User: The target is a bacterial HTH hxlR-type domain-containing protein: MSEVDLPECGVARFLLLFDGPWATLIVRELMHGPQRFGELRAALPGISAHTLTNRLRMFESRGIVNRNAYPEVPPRVVYELTDLGRSLRPVLDAMYEWGISCPTSAFTPRPDSRR

The starting design is a 71-residue minibinder: SNEAEIKELTATFIRLGEEAGMEAYVERLLAYLERKKKELPEEEYQQQARDYLEDGLTVTEKVIAEKAANQ

Backbone model:
Amino acid sequence: MSEVDLPECGVARFLLLFDGPWATLIVRELMHGPQRFGELRAALPGISAHTLTNRLRMFESRGIVNRNAYPEVPPRVVYELTDLGRSLRPVLDAMYEWGISCPTSAFTPRPDSRR
Amino acid sequence: SNEAEIKELTATFIRLGEEAGMEAYVERLLAYLERKKKELPEEEYQQQARDYLEDGLTVTEKVIAEKAANQ
Repeated sequence: MSEVDLPECGVARFLLLFDGPWATLIVRELMHGPQRFGELRAALPGISAHTLTNRLRMFESRGIVNRNAYPEVPPRVVYELTDLGRSLRPVLDAMYEWGISCPTSAFTPRPDSRR
Repeated sequence: SNEAEIKELTATFIRLGEEAGMEAYVERLLAYLERKKKELPEEEYQQQARDYLEDGLTVTEKVIAEKAANQ
């Protein structure tokens, strides 16, 4: 028996890797090319170093991101998408199109929905 | 604050460098940052110090992981 049962739903499988507010945004930034940690953090205002570190480690362990680390002074560490990571592009494009098309009223909670 | 974050990163970097057997590398990077502190405006120094210390942590973590995998 596997220690992890994979859900049959592909959306549920996706959410095992890409949950919370930052996961897809990090991948989107890496679509622009290889980046250092500081460049990623600057491109994602509000992300904590702890959150970015944990997500990049998870992505590396799952084959989504490569981490190239060199013991230079100053050090050089660069994150880059794998082919698997790059395959997220059509998903990100669909998310973008939907978000841009969404009426702005959707981003304001309706008071009567809380009763 | 930026100063507090840099202190914490430095302490962690020293600890992980010791675990990795990279004390000389740690000393070289910290010496480099001390020189930059004298050369750069404070805000620019703080940005570089944060970035390079975080990169240095990643370097030491990779060495620790490689040692564990080779046991």

Where do they meet?

Expert: The binder sits against the target loop running from P71 to P75 and the strands on either side. Binder helix 2 meets the loop through Y25, R28, L29 and Y32, while helix 3 covers loop and strands with Y52, D55, T58 and V59. All structures and binding effects here are computed, not measured. Each design is compared with the template, meaning the best design so far, initially the starting sequence.

User: Does the binder mutation D55L help or hurt?

Expert: Neither, by prediction. On helix 3, aspartate and leucine both lie against target P75 and V77, so the negative charge seems dispensable. Binder K62 gains a hydrogen bond to the backbone of target R67, without evident benefit.

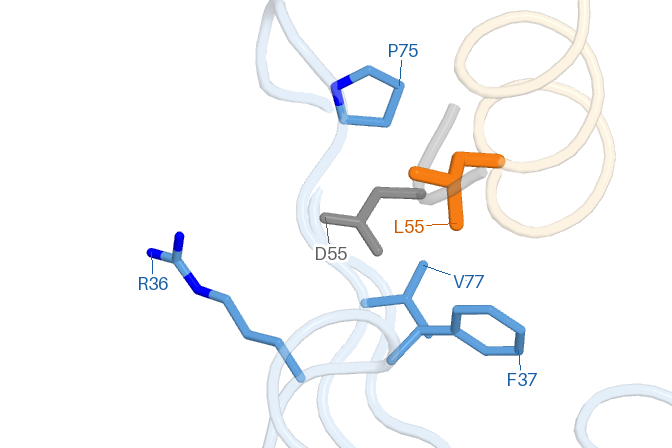
D55L, with the old side chain gray, the new one orange, and target R36, F37, P75 and V77 blue. The close-ups each come from a single predicted structure, whose polar contacts are dashed; only those that persist from model to model count as bonds in the text.

User: How would L29Q change the interaction with the target?

Expert: It is predicted to weaken it greatly. Leucine on helix 2 rests against target V73 and P75, whereas the glutamine design has no reliable bound structure. A polar amide probably suits these nonpolar side chains poorly, since they offer it no hydrogen bonds.

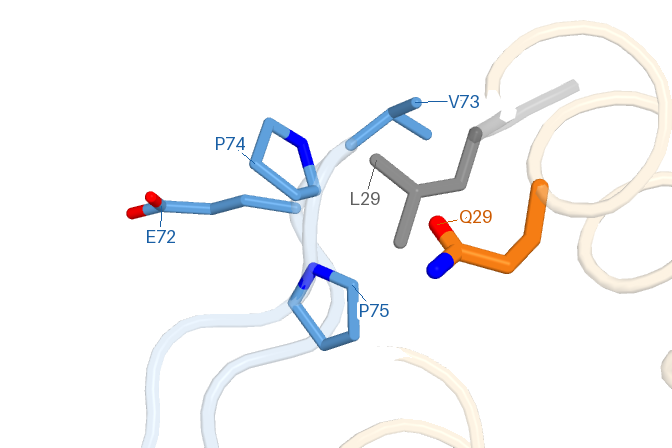
L29Q beside target E72, V73, P74 and P75.

User: Is binding diminished in the Y25K design?

Expert: Yes, predicted binding is sharply diminished. The helix 2 tyrosine lies along target P71, E72 and V73 and hydrogen-bonds to the E72 backbone. With lysine, the binder cannot be placed confidently, perhaps because a flexible, charged chain cannot replace a broad ring.

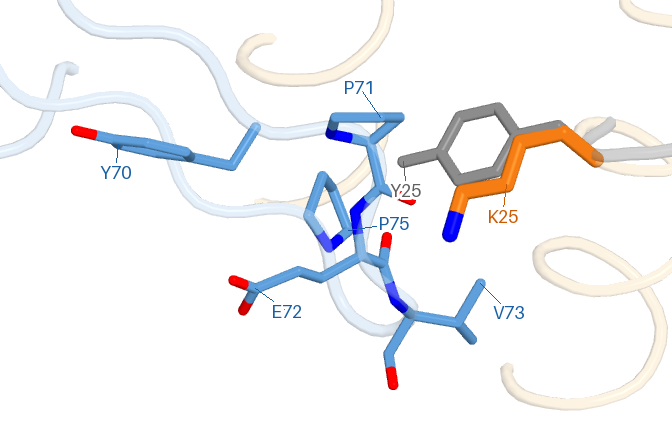
Y25K overlaid on the template's pose, near target Y70, P71, E72, V73 and P75.

User: What is your best estimate: does R28F strengthen, weaken or preserve binding?

Expert: Weakens, by this estimate. The helix 2 arginine contacts target V73, and with phenylalanine the binding arrangement becomes uncertain. A nonpolar ring might seem a good partner for valine, so that contact alone does not explain the loss.

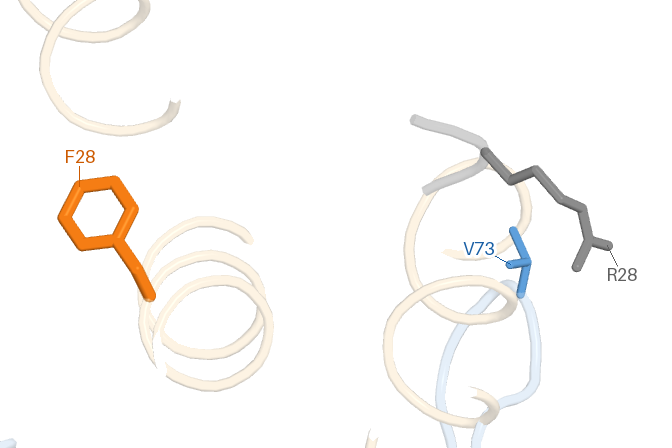
R28F overlaid on the template's pose, beside target V73.

User: Is V59L likely to strengthen binding?

Expert: No, it is predicted to be neutral. Valine on helix 3 touches target A69, Y70 and P71, and so does leucine. There appears to be room for an extra carbon, but it reaches no new partner.

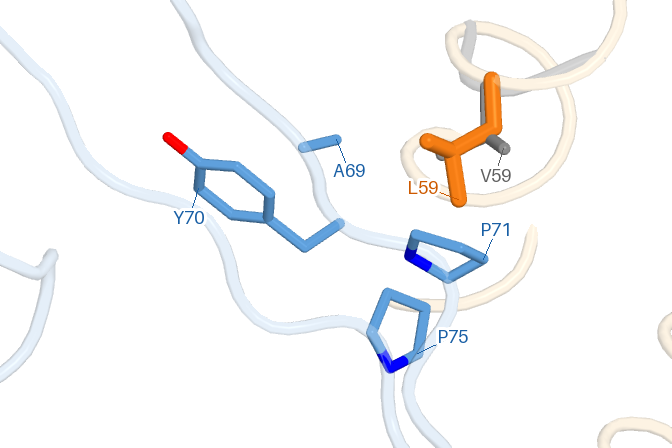
V59L near target A69, Y70, P71 and P75, with the template laid onto the new pose.

User: Does L29F help or hurt?

Expert: Neither, as modelled. Phenylalanine keeps leucine's contact with target P75 and gives up the one with V73. Set beside the glutamine result, this suggests that position 29 tolerates a different shape if it stays hydrophobic.

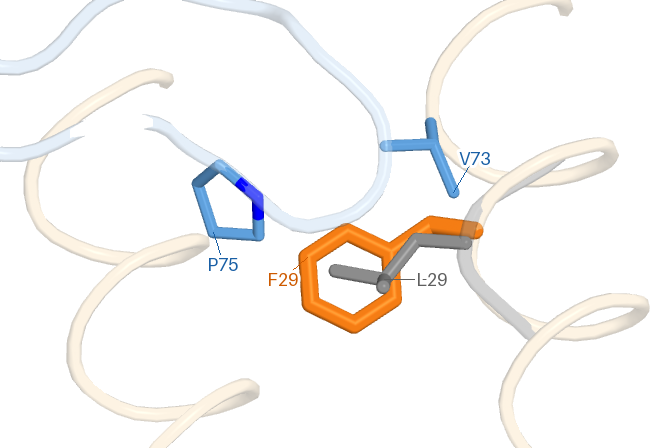
L29F near target V73 and P75, with the template laid onto the new pose.

User: How would K62A change the interaction?

Expert: The prediction is that it would change little. The helix 3 lysine only grazes target R67 and A69, and alanine makes no lasting contact, so shortening this side chain probably sacrifices little.

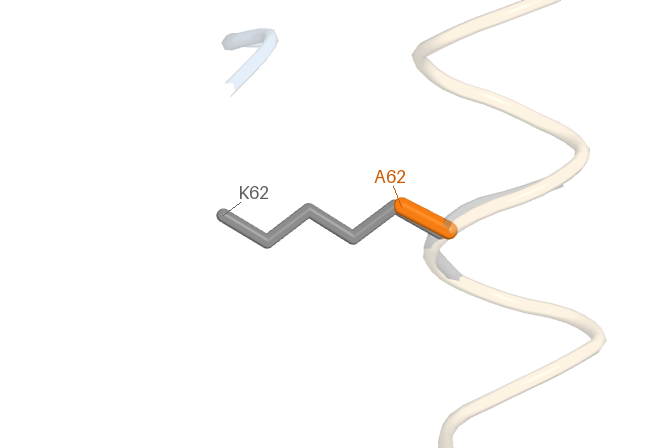
K62A, with the template laid onto the new pose and no target residue close enough to draw.

User: Is binding diminished in the Y25W design?

Expert: No, it is predicted to be undiminished, at about the template's level. Tryptophan keeps the contact with target P71 and the hydrogen bond to the E72 backbone, trading packing against E72 and V73 for P75. Binder M22 also reaches target P71, and binder K62 hydrogen-bonds to the target's R67 backbone. Another aromatic hydrogen-bond donor can apparently do tyrosine's job.

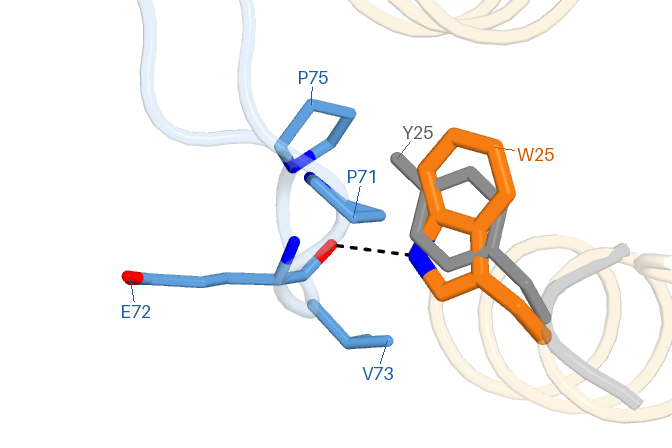
Y25W near target P71, E72, V73 and P75, with the template laid onto the new pose.

User: Would you estimate that Y32M strengthens, weakens or preserves binding?

Expert: Preserves it, by this estimate. Methionine covers target V73 and P74 from helix 2, just as tyrosine does. This spot seems to need nonpolar surface more than a ring or hydroxyl.

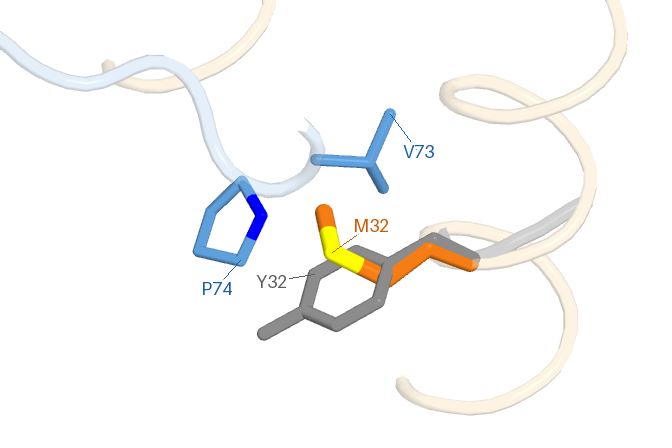
Y32M near target V73 and P74, with the template laid onto the new pose.

User: Is D55E likely to strengthen binding?

Expert: No, the expected effect is neutral. The longer glutamate retains target P75 and V77 and also reaches F37, to no clear advantage. With aspartate, leucine and glutamate faring alike, position 55 looks permissive.

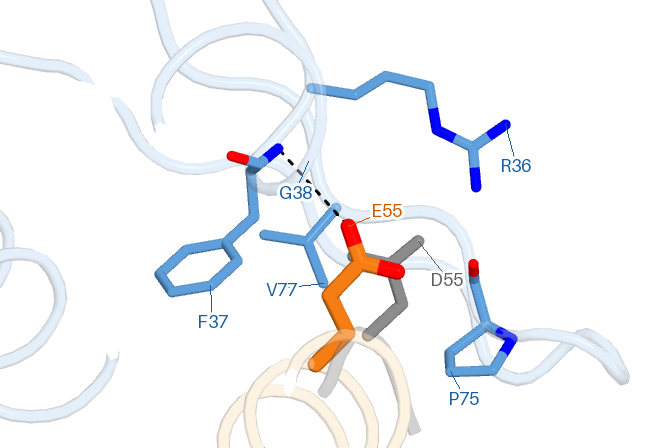
D55E among target R36, F37, G38, P75 and V77.

User: Does Y25R help or hurt?

Expert: It hurts predicted binding. No dependable complex emerges once tyrosine's packing along target P71 to V73 and its backbone hydrogen bond are removed. Arginine can donate hydrogen bonds too, so that ability alone seems insufficient here.

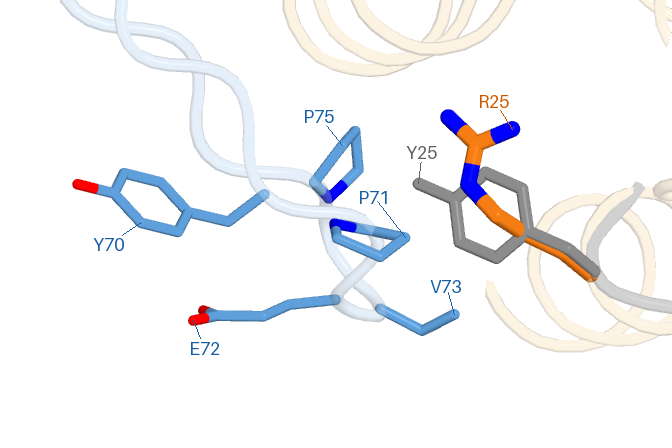
Y25R overlaid on the template's pose, near target Y70, P71, E72, V73 and P75.

User: How would Y25E change the interaction?

Expert: It would weaken it severely, by prediction, leaving the binder's placement unresolved. Glutamate lacks the ring that covers the target loop and cannot donate a hydrogen bond to the E72 backbone. Since both charges fare poorly at position 25, losing the aromatic ring is a plausible common cause.

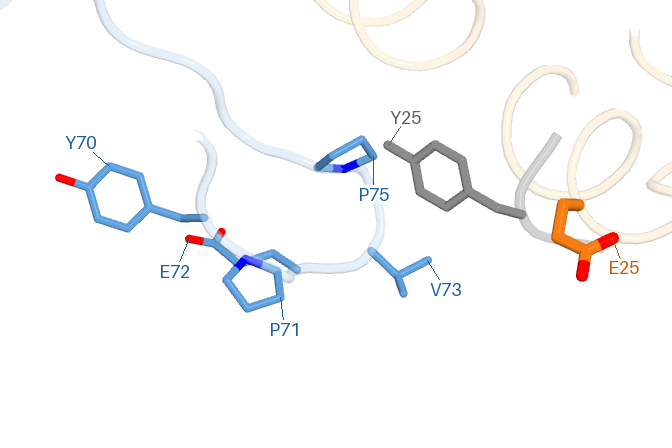
Y25E beside target Y70, P71, E72, V73 and P75.

User: Is binding diminished in the R28W design?

Expert: Yes, greatly diminished, as computed. Arginine leans on target V73, while the tryptophan design finds no convincing fit. Both aromatic replacements lose ground, so position 28 may need arginine's flexibility or its charge, though these designs cannot tell us which.

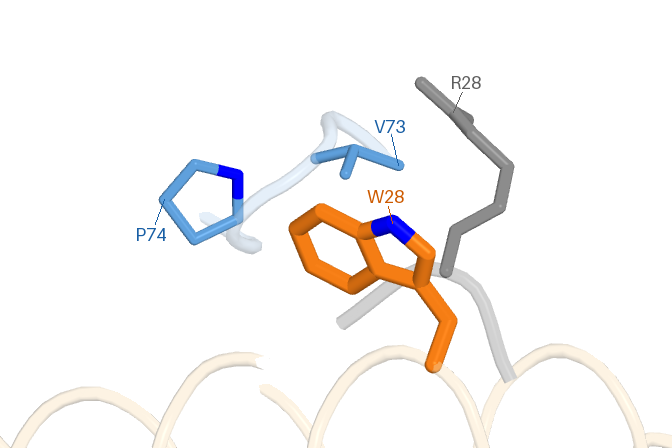
R28W beside target V73 and P74.

User: By your best estimate, does K62L strengthen, weaken or preserve binding?

Expert: It is expected to preserve it. Leucine settles against target A69, where lysine only brushes R67 and A69. Neither removing contact with alanine nor firming it with leucine matters much, suggesting a peripheral position.

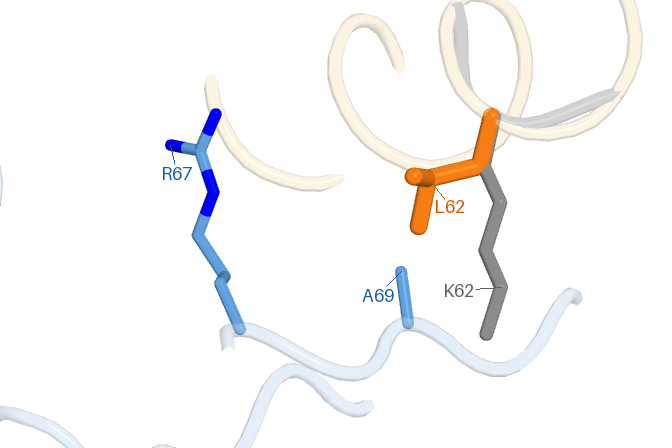
K62L near target R67 and A69, with the template laid onto the new pose.

User: Is L29R likely to strengthen binding?

Expert: No, it is predicted to weaken it drastically. Leucine's fit against target V73 and P75 gives way to an uncertain pose. As with glutamine, the likely cost is pressing a water-loving group against a nonpolar patch.

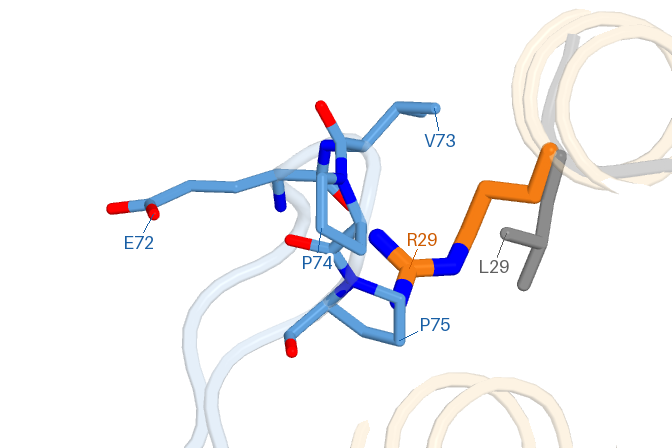
L29R overlaid on the template's pose, near target E72, V73, P74 and P75.

User: Does L29V help or hurt?

Expert: It helps predicted binding, and this design becomes the template. Valine touches target V73 and P75, as leucine does, and binder K62 gains a hydrogen bond to the target's R67 backbone. That bond also appears in the neutral D55L and Y25W designs, so the contacts do not fully explain the gain. A smaller hydrophobic side chain may let helix 2 sit more comfortably against the loop.

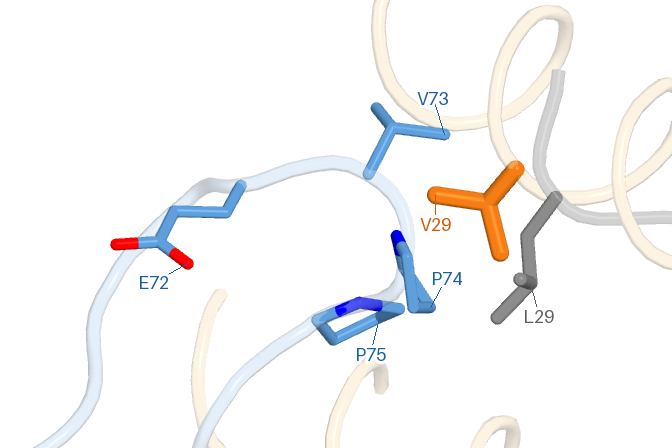
L29V beside target E72, V73, P74 and P75.

User: How would adding E54Y change the interaction?

Expert: It would strengthen it greatly, by prediction, so the template now carries L29V and E54Y. Glutamate on helix 3 has no stable target partner, but tyrosine reaches A49 and T53 on a helical part of the target. Binder Q47 and D51 also gain contact with target R41, and D51 with target F37, while binder V59 loses target A69. The ring plausibly anchors helix 3 on a second patch beyond the loop.

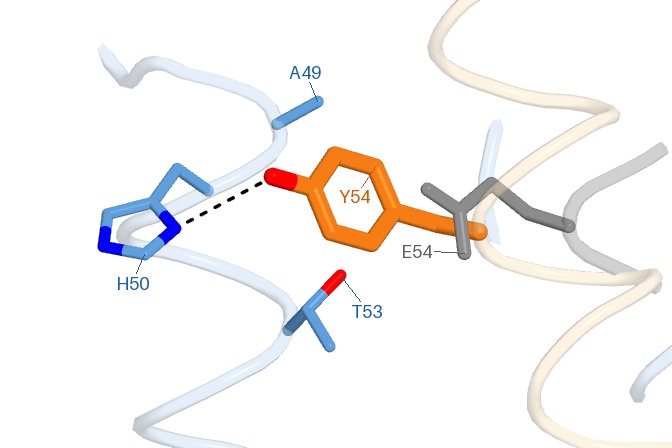
E54Y beside target A49, H50 and T53.

User: Is binding diminished when R50I is added?

Expert: No, predicted binding is enhanced, and the mutation joins the template. The helix 3 arginine makes no persistent target contact, and isoleucine only skims target R41 and A49. Packing is lost between binder V29 and target V73, and between binder Q47 and D51 and target R41, so the contacts do not account for the improvement. One possibility is that removing a positive charge near target R41 relieves repulsion.

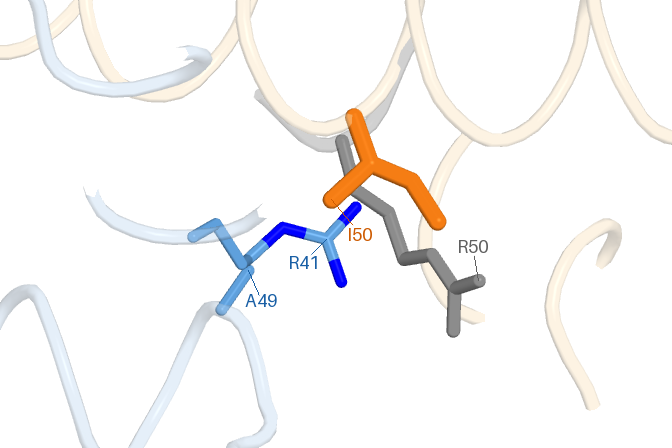
R50I beside target R41 and A49.

User: Which design is best overall?

Expert: The one combining L29V, R50I and E54Y, which is predicted to bind far better than the start: SNEAEIKELTATFIRLGEEAGMEAYVERVLAYLERKKKELPEEEYQQQAIDYLYDGLTVTEKVIAEKAANQ

Its modelled interface is confident. Binder Y25, R28, V29, Y32, Y52, D55 and V59 surround the target loop, and binder T58 rests on target R67 and V77. Binder Y54 lies against target F37, A49 and T53. Target R41 forms a hydrogen bond with binder Q47 and a salt bridge with binder D51, while target R57 forms a salt bridge with binder E61.

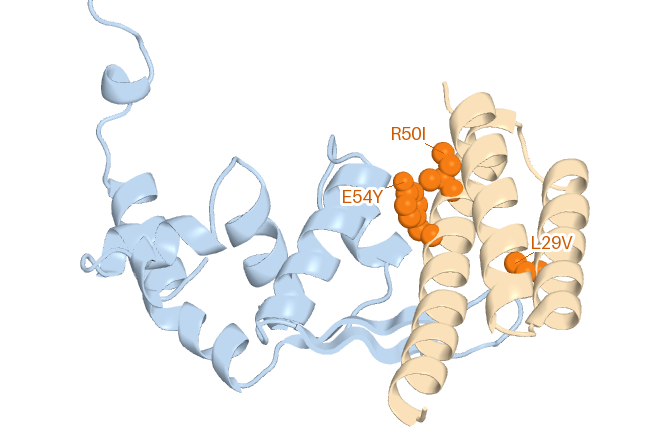
The final complex, with the target pale blue, the binder pale orange, and side chains that differ from the start as orange spheres.

User: What does this target want from a binder?

Expert: The predictions favor covering its proline-rich loop while reaching the neighboring helical surface. At the loop, they favor an aromatic hydrogen-bond donor at binder position 25, either tyrosine or tryptophan, along with arginine at 28 and a hydrophobic residue at 29, where valine is the best of those tried. Toward the helical surface, they favor tyrosine over glutamate at 54, the largest gain, and isoleucine over arginine at 50.

Binder positions 32, 55, 59 and 62 accept the replacements tried without clear benefit. Binder Q47, D51 and E61 supply polar partners for the target's arginines, though no mutation tests their value. The changes to avoid, by these predictions, are charged residues at 25, bulky aromatics at 28, and polar or charged side chains at 29.